# Designing a Nanobody for a Mixed Helical Surface on NusA

The target is the probable transcription termination protein NusA from Methanobacteriales, possibly a single domain of it. The binder is a nanobody, a single antibody domain that contacts its target mainly through three loops, CDR1 to CDR3. Both structures and changes in binding were computed by a structure prediction model; nothing here was measured in the lab.

Target sequence: MSIKFNSNEIRYIALFESMTGAMVKDCLVDEDHSKVTYVVKNGDMGLAIGKGGSTVNKVKRAVDKGVEIVEHSDDPTVFIKNLLAPAQLKSIKVLKKESGETIATVTADNTNKRIAIGKDGVNIERAKLLANRQHNISNIILK

Starting nanobody sequence: DVQLVESGGGLVQPGGSLRLSCAASESIFRRSLMAWYRQGPGEQRELVAVIAREGYTAYADSVKGRFTISRDNAKNMVYLLMSNLRPEDTAVYYCNRSDNVPWGQGTQVTVSS

Residues are numbered sequentially along each chain, so nanobody positions do not follow an antibody numbering scheme.

The chemical problem is a surface of mixed character. Most of the site lies on helices. The target's I10, L15, M19, A62 and V63 offer greasy contacts, but the charged residues R11, R61 and D64 sit among them, and N6, S7, N8 and S18 add polar groups. A binder must cover the greasy part without stranding charges.

In the starting model, the nanobody's L33 (CDR1) packs against the target's R11, Y12 and L15, and its backbone hydrogen-bonds to R11. V50, A52, Y56 and A58 (CDR2) lie over the helices, while R97 and D99 (CDR3) reach R11 and N8. Framework residues Y37, L47 and W103 also take part.

Each step below substitutes one or more nanobody residues in the baseline, the best design so far. A variant becomes the new baseline only if it is predicted to bind better; otherwise the next step returns to the same baseline.

## Step 1: R31S

This substitution replaced a long, positively charged CDR1 side chain with a small polar one. It is predicted to improve binding, so S31 entered the baseline. R31 had made only slight contact with the target's D64; S31 lay lightly against R11 instead, and the nanobody's Y37 gained packing on R11. One plausible reason is that removing a positive charge eased repulsion near the target's own arginine.

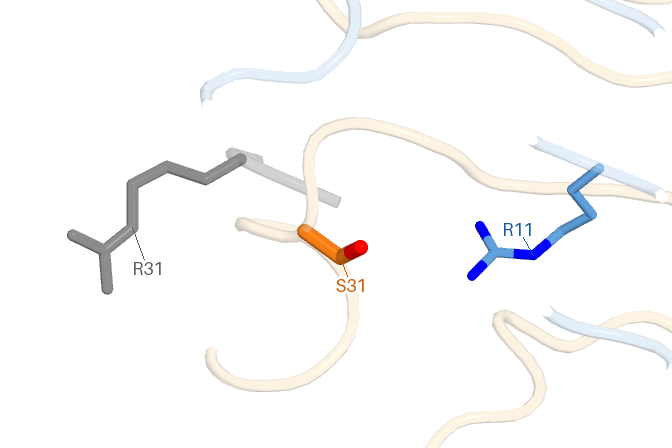
R31S in CDR1, with the earlier binder laid onto the new pose and the target's R11 shown. Only one of the repeated predictions is pictured each time, with dashes for its possible hydrogen bonds; the text follows the consensus of the predictions, so the two can differ.

## Step 2: L33V + A58V + D99E + V101A

These four substitutions spanned CDR1, CDR2 and CDR3, all changing side-chain size. The variant is much less likely to bind, by the model. In the baseline, L33 packed on the target's R11, Y12 and L15, A58 touched A14 and L15, and D99 grazed N8; V101 had no steady contact. The model found no reliable placement for the variant, so its new contacts cannot be read. Valine's shorter side chain may have filled the space at L33 less well, but the four effects cannot be separated.

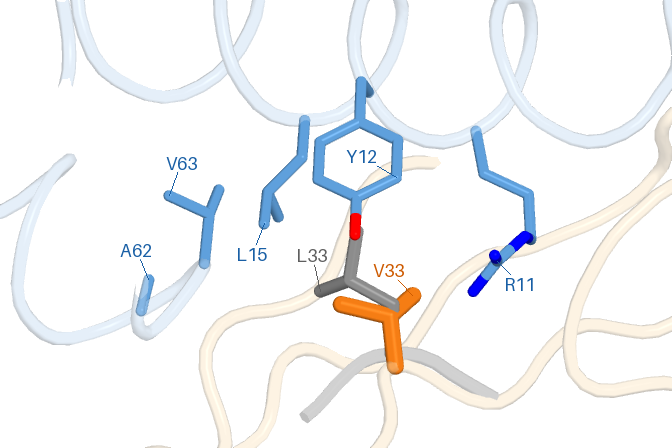
L33V, laid onto the earlier design's pose, with the target's R11, Y12, L15, A62 and V63.

## Step 3: D99G

Here a single CDR3 substitution removed an acidic side chain. Binding is predicted to weaken greatly. D99 had made only a light contact with the target's N8, yet without it the predicted complex lost its definition. Glycine offers neither charge nor a polar side chain, which may matter on this polar edge of the site. Still, so slight a contact does not account for so large an effect.

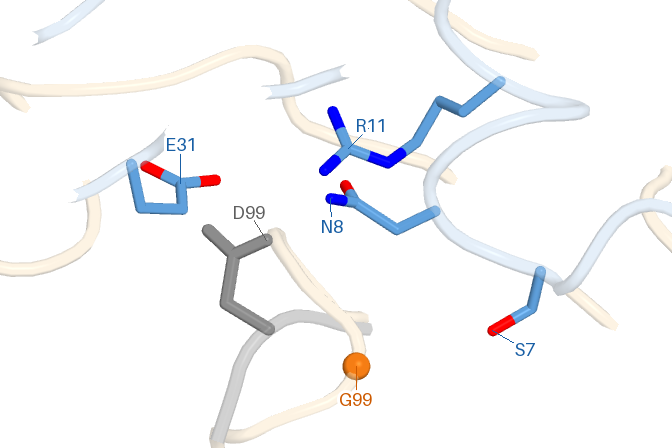
D99G in CDR3, with the target's S7, N8, R11 and E31.

## Step 4: S31F + S32E + Y56F + D99L

This set put an aromatic ring and an acid into CDR1, removed a hydroxyl in CDR2 and made D99 greasy. The combination is computed to be strongly unfavorable. Before the change, S31 lay near the target's R11, S32 packed on V63, Y56 covered M19 and A62, and D99 brushed N8. None of these contacts could be traced afterwards, because the binding pose was uncertain. Placing a charged glutamate against greasy V63 is one likely problem, though not one this set isolates.

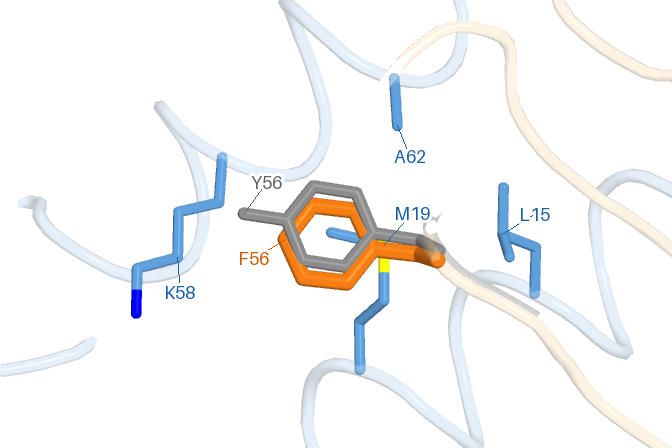
Y56F, laid onto the earlier design's pose, with the target's L15, M19, K58 and A62.

## Step 5: S32T + A35G + T57L + D99T

Four modest changes in size and polarity were made across the three CDRs. The predicted effect is negative, though not among the most severe. T99 packed on the target's N6 and N8, more than D99 had managed, and the backbone hydrogen bond from position 57 to S18 survived. Against that, contact with V63 at position 32 and with R11 at position 35 became weaker. Trimming A35 to glycine removed a small packing surface, which may have contributed to the loss.

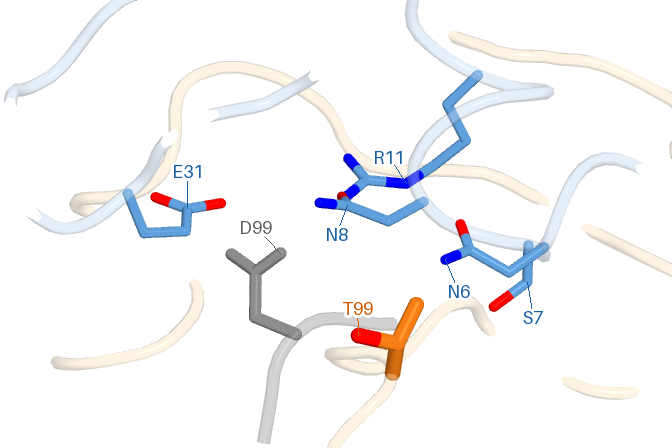
D99T in CDR3, with the target's N6, S7, N8, R11 and E31.

## Step 6: A52L + R97F + S98T + D99E

One CDR2 residue and three neighboring CDR3 residues were substituted. The model predicts a severe loss of binding. In the baseline, A52 sat against the target's A62, the backbone of R97 hydrogen-bonded to R11, and S98 and D99 met N8. The variant had no dependable pose in which to look for these contacts. Leucine may be too bulky where small A52 met A62, but the CDR3 changes could equally be to blame.

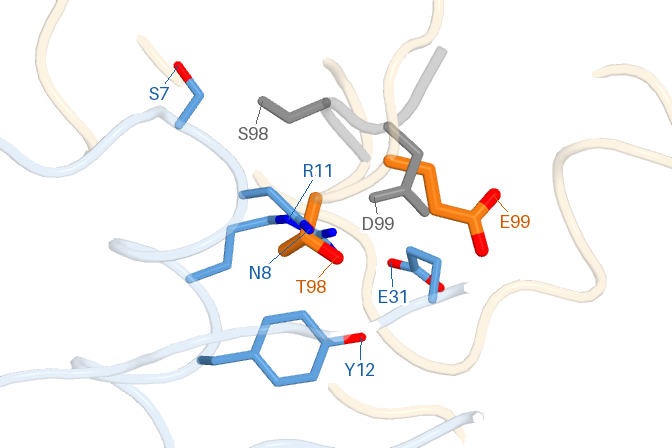
S98T and D99E, laid onto the earlier design's pose, with the target's S7, N8, R11, Y12 and E31.

## Step 7: S31G + T57E + A58R + R97E

This set placed new charges at three positions and removed the side chain at a fourth. It is predicted to impair binding badly. A58 had packed on the target's A14 and L15, while the backbones of T57 and R97 hydrogen-bonded to S18 and R11 respectively. The model could not settle how the variant would bind. A large, charged arginine is a poor match for the greasy patch beneath A58, a reasonable but unisolated explanation.

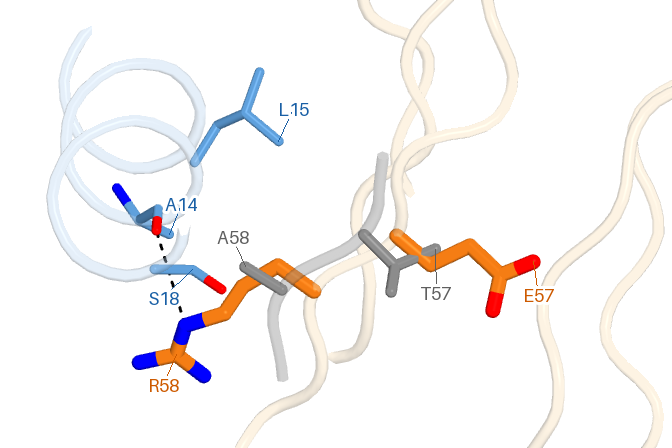
T57E and A58R in CDR2, with the target's A14, L15 and S18.

## Step 8: S31Y + S32D + L33S + S98R

Three consecutive CDR1 residues and one CDR3 residue were substituted. The variant is far less likely to bind, by the model. L33 had been packing on the target's R11, Y12 and L15, next to S32 on V63, while S98 packed on N8. With the substitutions, no trustworthy interface emerged. Serine is small and polar, so L33S probably gave up greasy contact, although three other changes came with it.

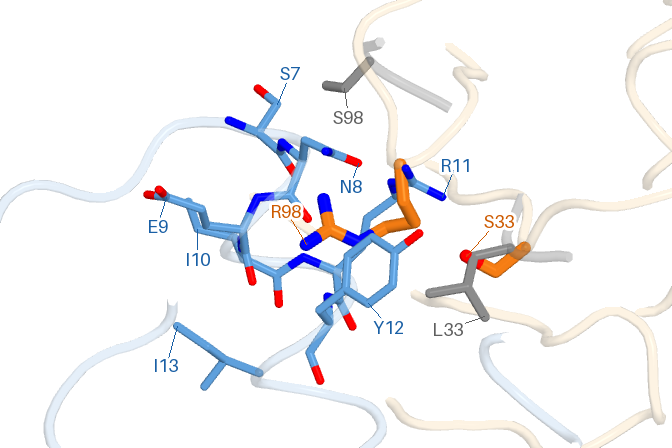
L33S and S98R, laid onto the earlier design's pose, with the target's S7, N8, E9, I10, R11, Y12 and I13.

## Step 9: S31T + S32V + Y56F + D99S

These were conservative substitutions in size, mixing lost hydroxyls with new ones. Even so, binding is predicted to weaken sharply. This time the contacts could be followed. V32 packed on the target's V63 and D64, F56 kept M19 and A62, and S99 packed on N8. The losses were the light touch of residue 31 on R11 and the packing of Y37 on R11. These small changes do not clearly explain the size of the drop.

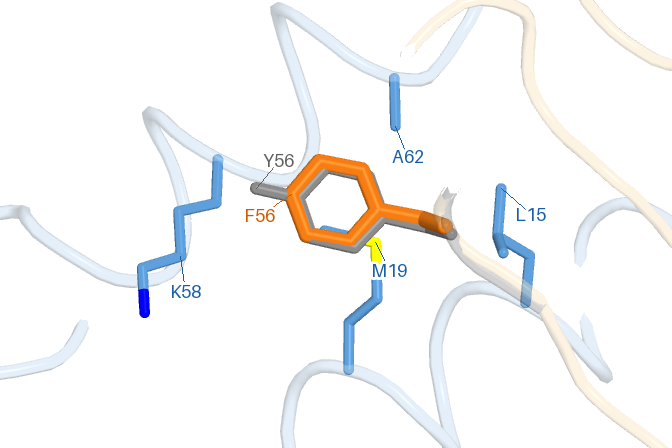
Y56F in CDR2, with the target's L15, M19, K58 and A62.

## Step 10: Y56N

This single CDR2 substitution exchanged a large aromatic side chain for a small polar one. It is computed to be highly unfavorable. Y56 had packed on the target's M19 and A62, and the predicted binding mode became unclear once it was gone. Asparagine cannot supply the same broad, greasy surface, which probably explains much of the loss.

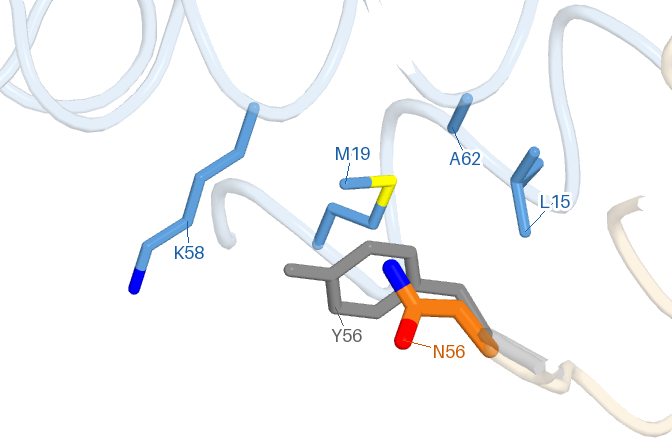
Y56N, laid onto the earlier design's pose, with the target's L15, M19, K58 and A62.

## Step 11: L33K

One greasy CDR1 side chain was replaced by a positively charged one. The predicted effect is strongly negative. L33 had packed on the target's R11, Y12 and L15, with its backbone also hydrogen-bonded to R11; the model could not place the lysine variant with confidence. A charge is costly to bury against greasy L15, and this one would also sit close to another positive charge, R11.

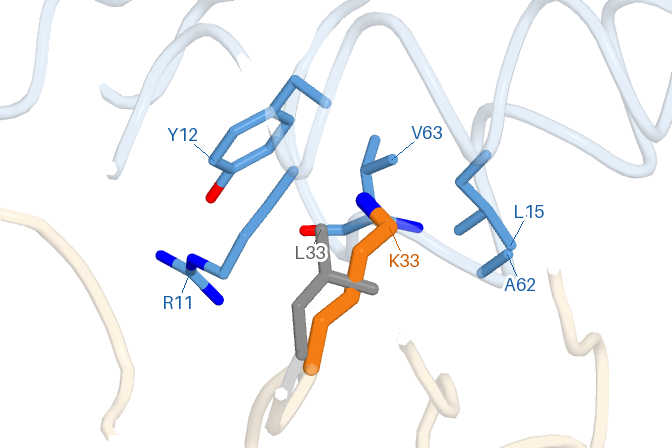
L33K, laid onto the earlier design's pose, with the target's R11, Y12, L15, A62 and V63.

## Step 12: R53K + T57P + S98G + V101P

Two CDR2 and two CDR3 substitutions were combined, including two new prolines. The set is predicted to weaken binding, by a plain rather than a drastic margin. K53 gained a light touch on the target's A62, and D99 gained packing on S7. In exchange, the backbone hydrogen bond from position 57 to S18 disappeared, S98's packing on N8 was lost, and W103 no longer packed on S7. The loss of S98's side chain may have loosened the CDR3 edge, but the set does not isolate it.

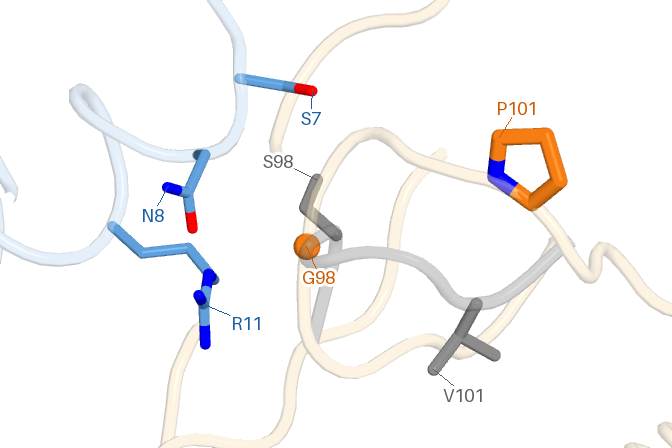
S98G and V101P in CDR3, with the target's S7, N8 and R11.

## Step 13: S32I

A small polar CDR1 residue became a bulky greasy one. Binding is predicted to be much weaker. Yet I32 kept the packing on the target's V63 and added contact with D64, so the contact list alone would suggest a gain. A greasy side chain beside the charged D64 may be a poor match, but the contacts do not settle the matter.

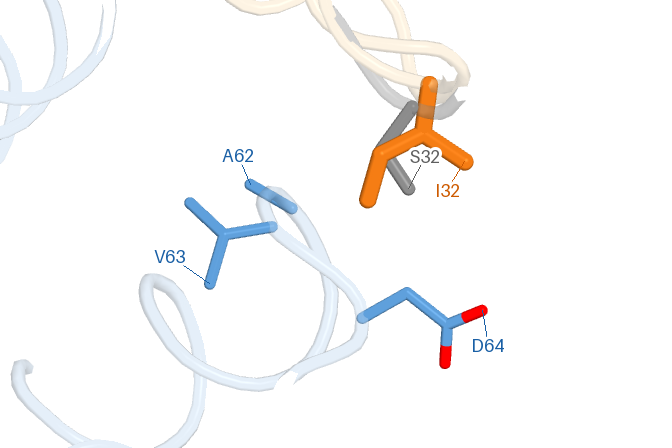
S32I in CDR1, with the target's A62, V63 and D64.

## Step 14: L33Q + A35Q + V50M + Y56L

Four residues facing the helices were substituted, two of them with polar glutamine. The model judges this variant far less likely to bind. L33, A35 and V50 had all packed on the target's R11, with L33 and V50 also reaching L15, and Y56 had covered M19 and A62. No firm arrangement replaced these contacts. Polar glutamine at L33 is a likely weakness, given the greasy contact there, but the shares of blame remain unknown.

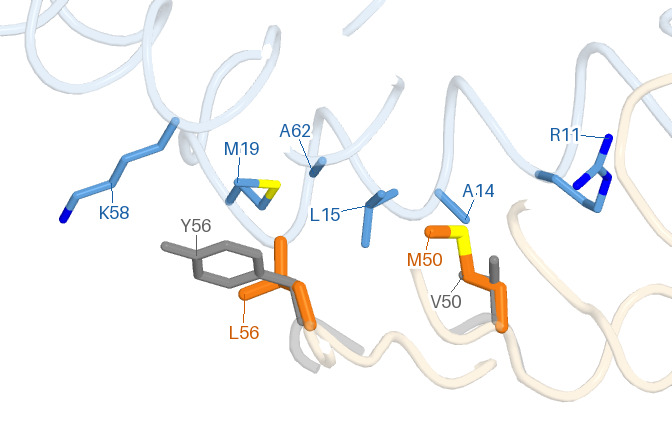
V50M and Y56L, laid onto the earlier design's pose, with the target's R11, A14, L15, M19, K58 and A62.

## Step 15: R30S + R53K + T57P + R97W

This set changed three arginines and brought proline to position 57. It is predicted to strengthen binding, and all four substitutions joined the baseline. K53 formed a salt bridge with the target's D64, a sensible pairing of opposite charges. W97 kept the backbone hydrogen bond to R11. T57's backbone bond to S18 was lost, but Y56 now hydrogen-bonded to the backbone of S18 and packed on L15, while L33 gained V63. R30 had made no steady contact, and neither did S30. The gain belongs to the set, since no substitution was tested alone.

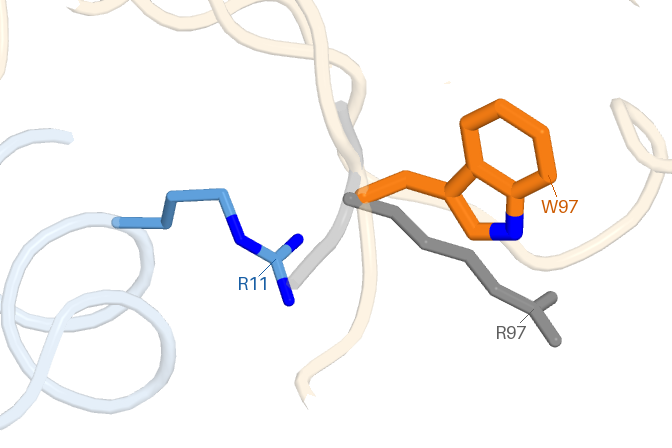
R97W in CDR3, with the target's R11.

## Step 16: L33E

The CDR1 leucine was replaced by a negatively charged residue in the updated baseline. This is predicted to impair binding severely. L33 had packed on the target's R11, Y12, L15 and V63, and its backbone had hydrogen-bonded to R11. The glutamate variant gave no clear pose. Although its charge is opposite to that of R11, burying it among greasy neighbors probably costs more than that attraction returns.

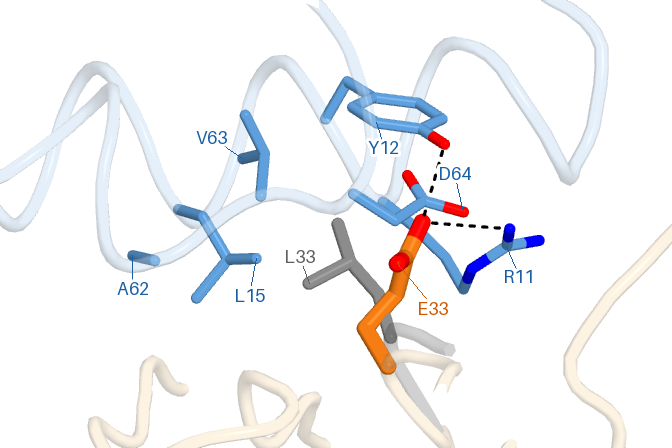
L33E in CDR1, with the target's R11, Y12, L15, A62 and V63, and D64.

## The final design

The best design overall is the one from Step 15, carrying R30S, R31S, R53K, T57P and R97W relative to the start. It is predicted to bind far better than the starting nanobody, with moderate confidence in the modelled interface.

Final nanobody sequence: DVQLVESGGGLVQPGGSLRLSCAASESIFSSSLMAWYRQGPGEQRELVAVIAKEGYPAYADSVKGRFTISRDNAKNMVYLLMSNLRPEDTAVYYCNWSDNVPWGQGTQVTVSS

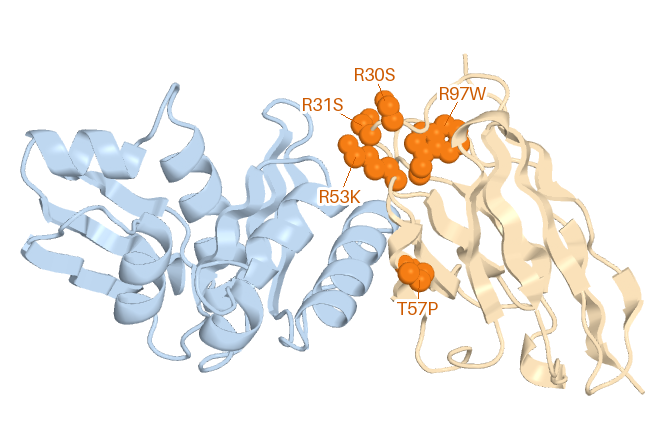
The whole final complex, with the target in pale blue, the binder in pale orange and the side chains that differ from the start as orange spheres.

## What this target wants from a binder

The clearest demand is at nanobody position 33. The predictions favor leucine there, against the target's R11, Y12, L15 and V63. Lysine and glutamate each failed alone, so charge of either sign is best avoided. Valine, serine and glutamine appeared only in losing sets, which fits a need for a full-sized greasy side chain but does not prove it.

Position 56 favors tyrosine, which covers M19 and L15 and can hydrogen-bond to S18. Asparagine failed alone. Phenylalanine and leucine lost only in company, so the value of the hydroxyl remains uncertain.

Position 99 favors aspartate, near N6, S7 and N8. Glycine failed alone, and every other replacement lost within a set, even when contacts increased. Position 32 favors small, polar serine: isoleucine failed alone despite added contact, and no other replacement appeared in a winning set.

Charge needs careful placement. Serine is favored over arginine at position 31, near R11. Lysine at 53 can pair with D64, and tryptophan at 97 is compatible with the backbone bond to R11, but their separate contributions are unknown. Proline at 57 appeared in both a losing and a winning set, so its effect depends on its partners or is masked by them.

At positions 52 and 58, small alanine suits the contacts with A62 and with A14 and L15. Larger replacements there lost, though always alongside other changes. Overall, the predictions favor a greasy, well-filled center, polar residues at the edges, and positive charge near D64 rather than R11. They also warn that more contacts do not guarantee better predicted binding.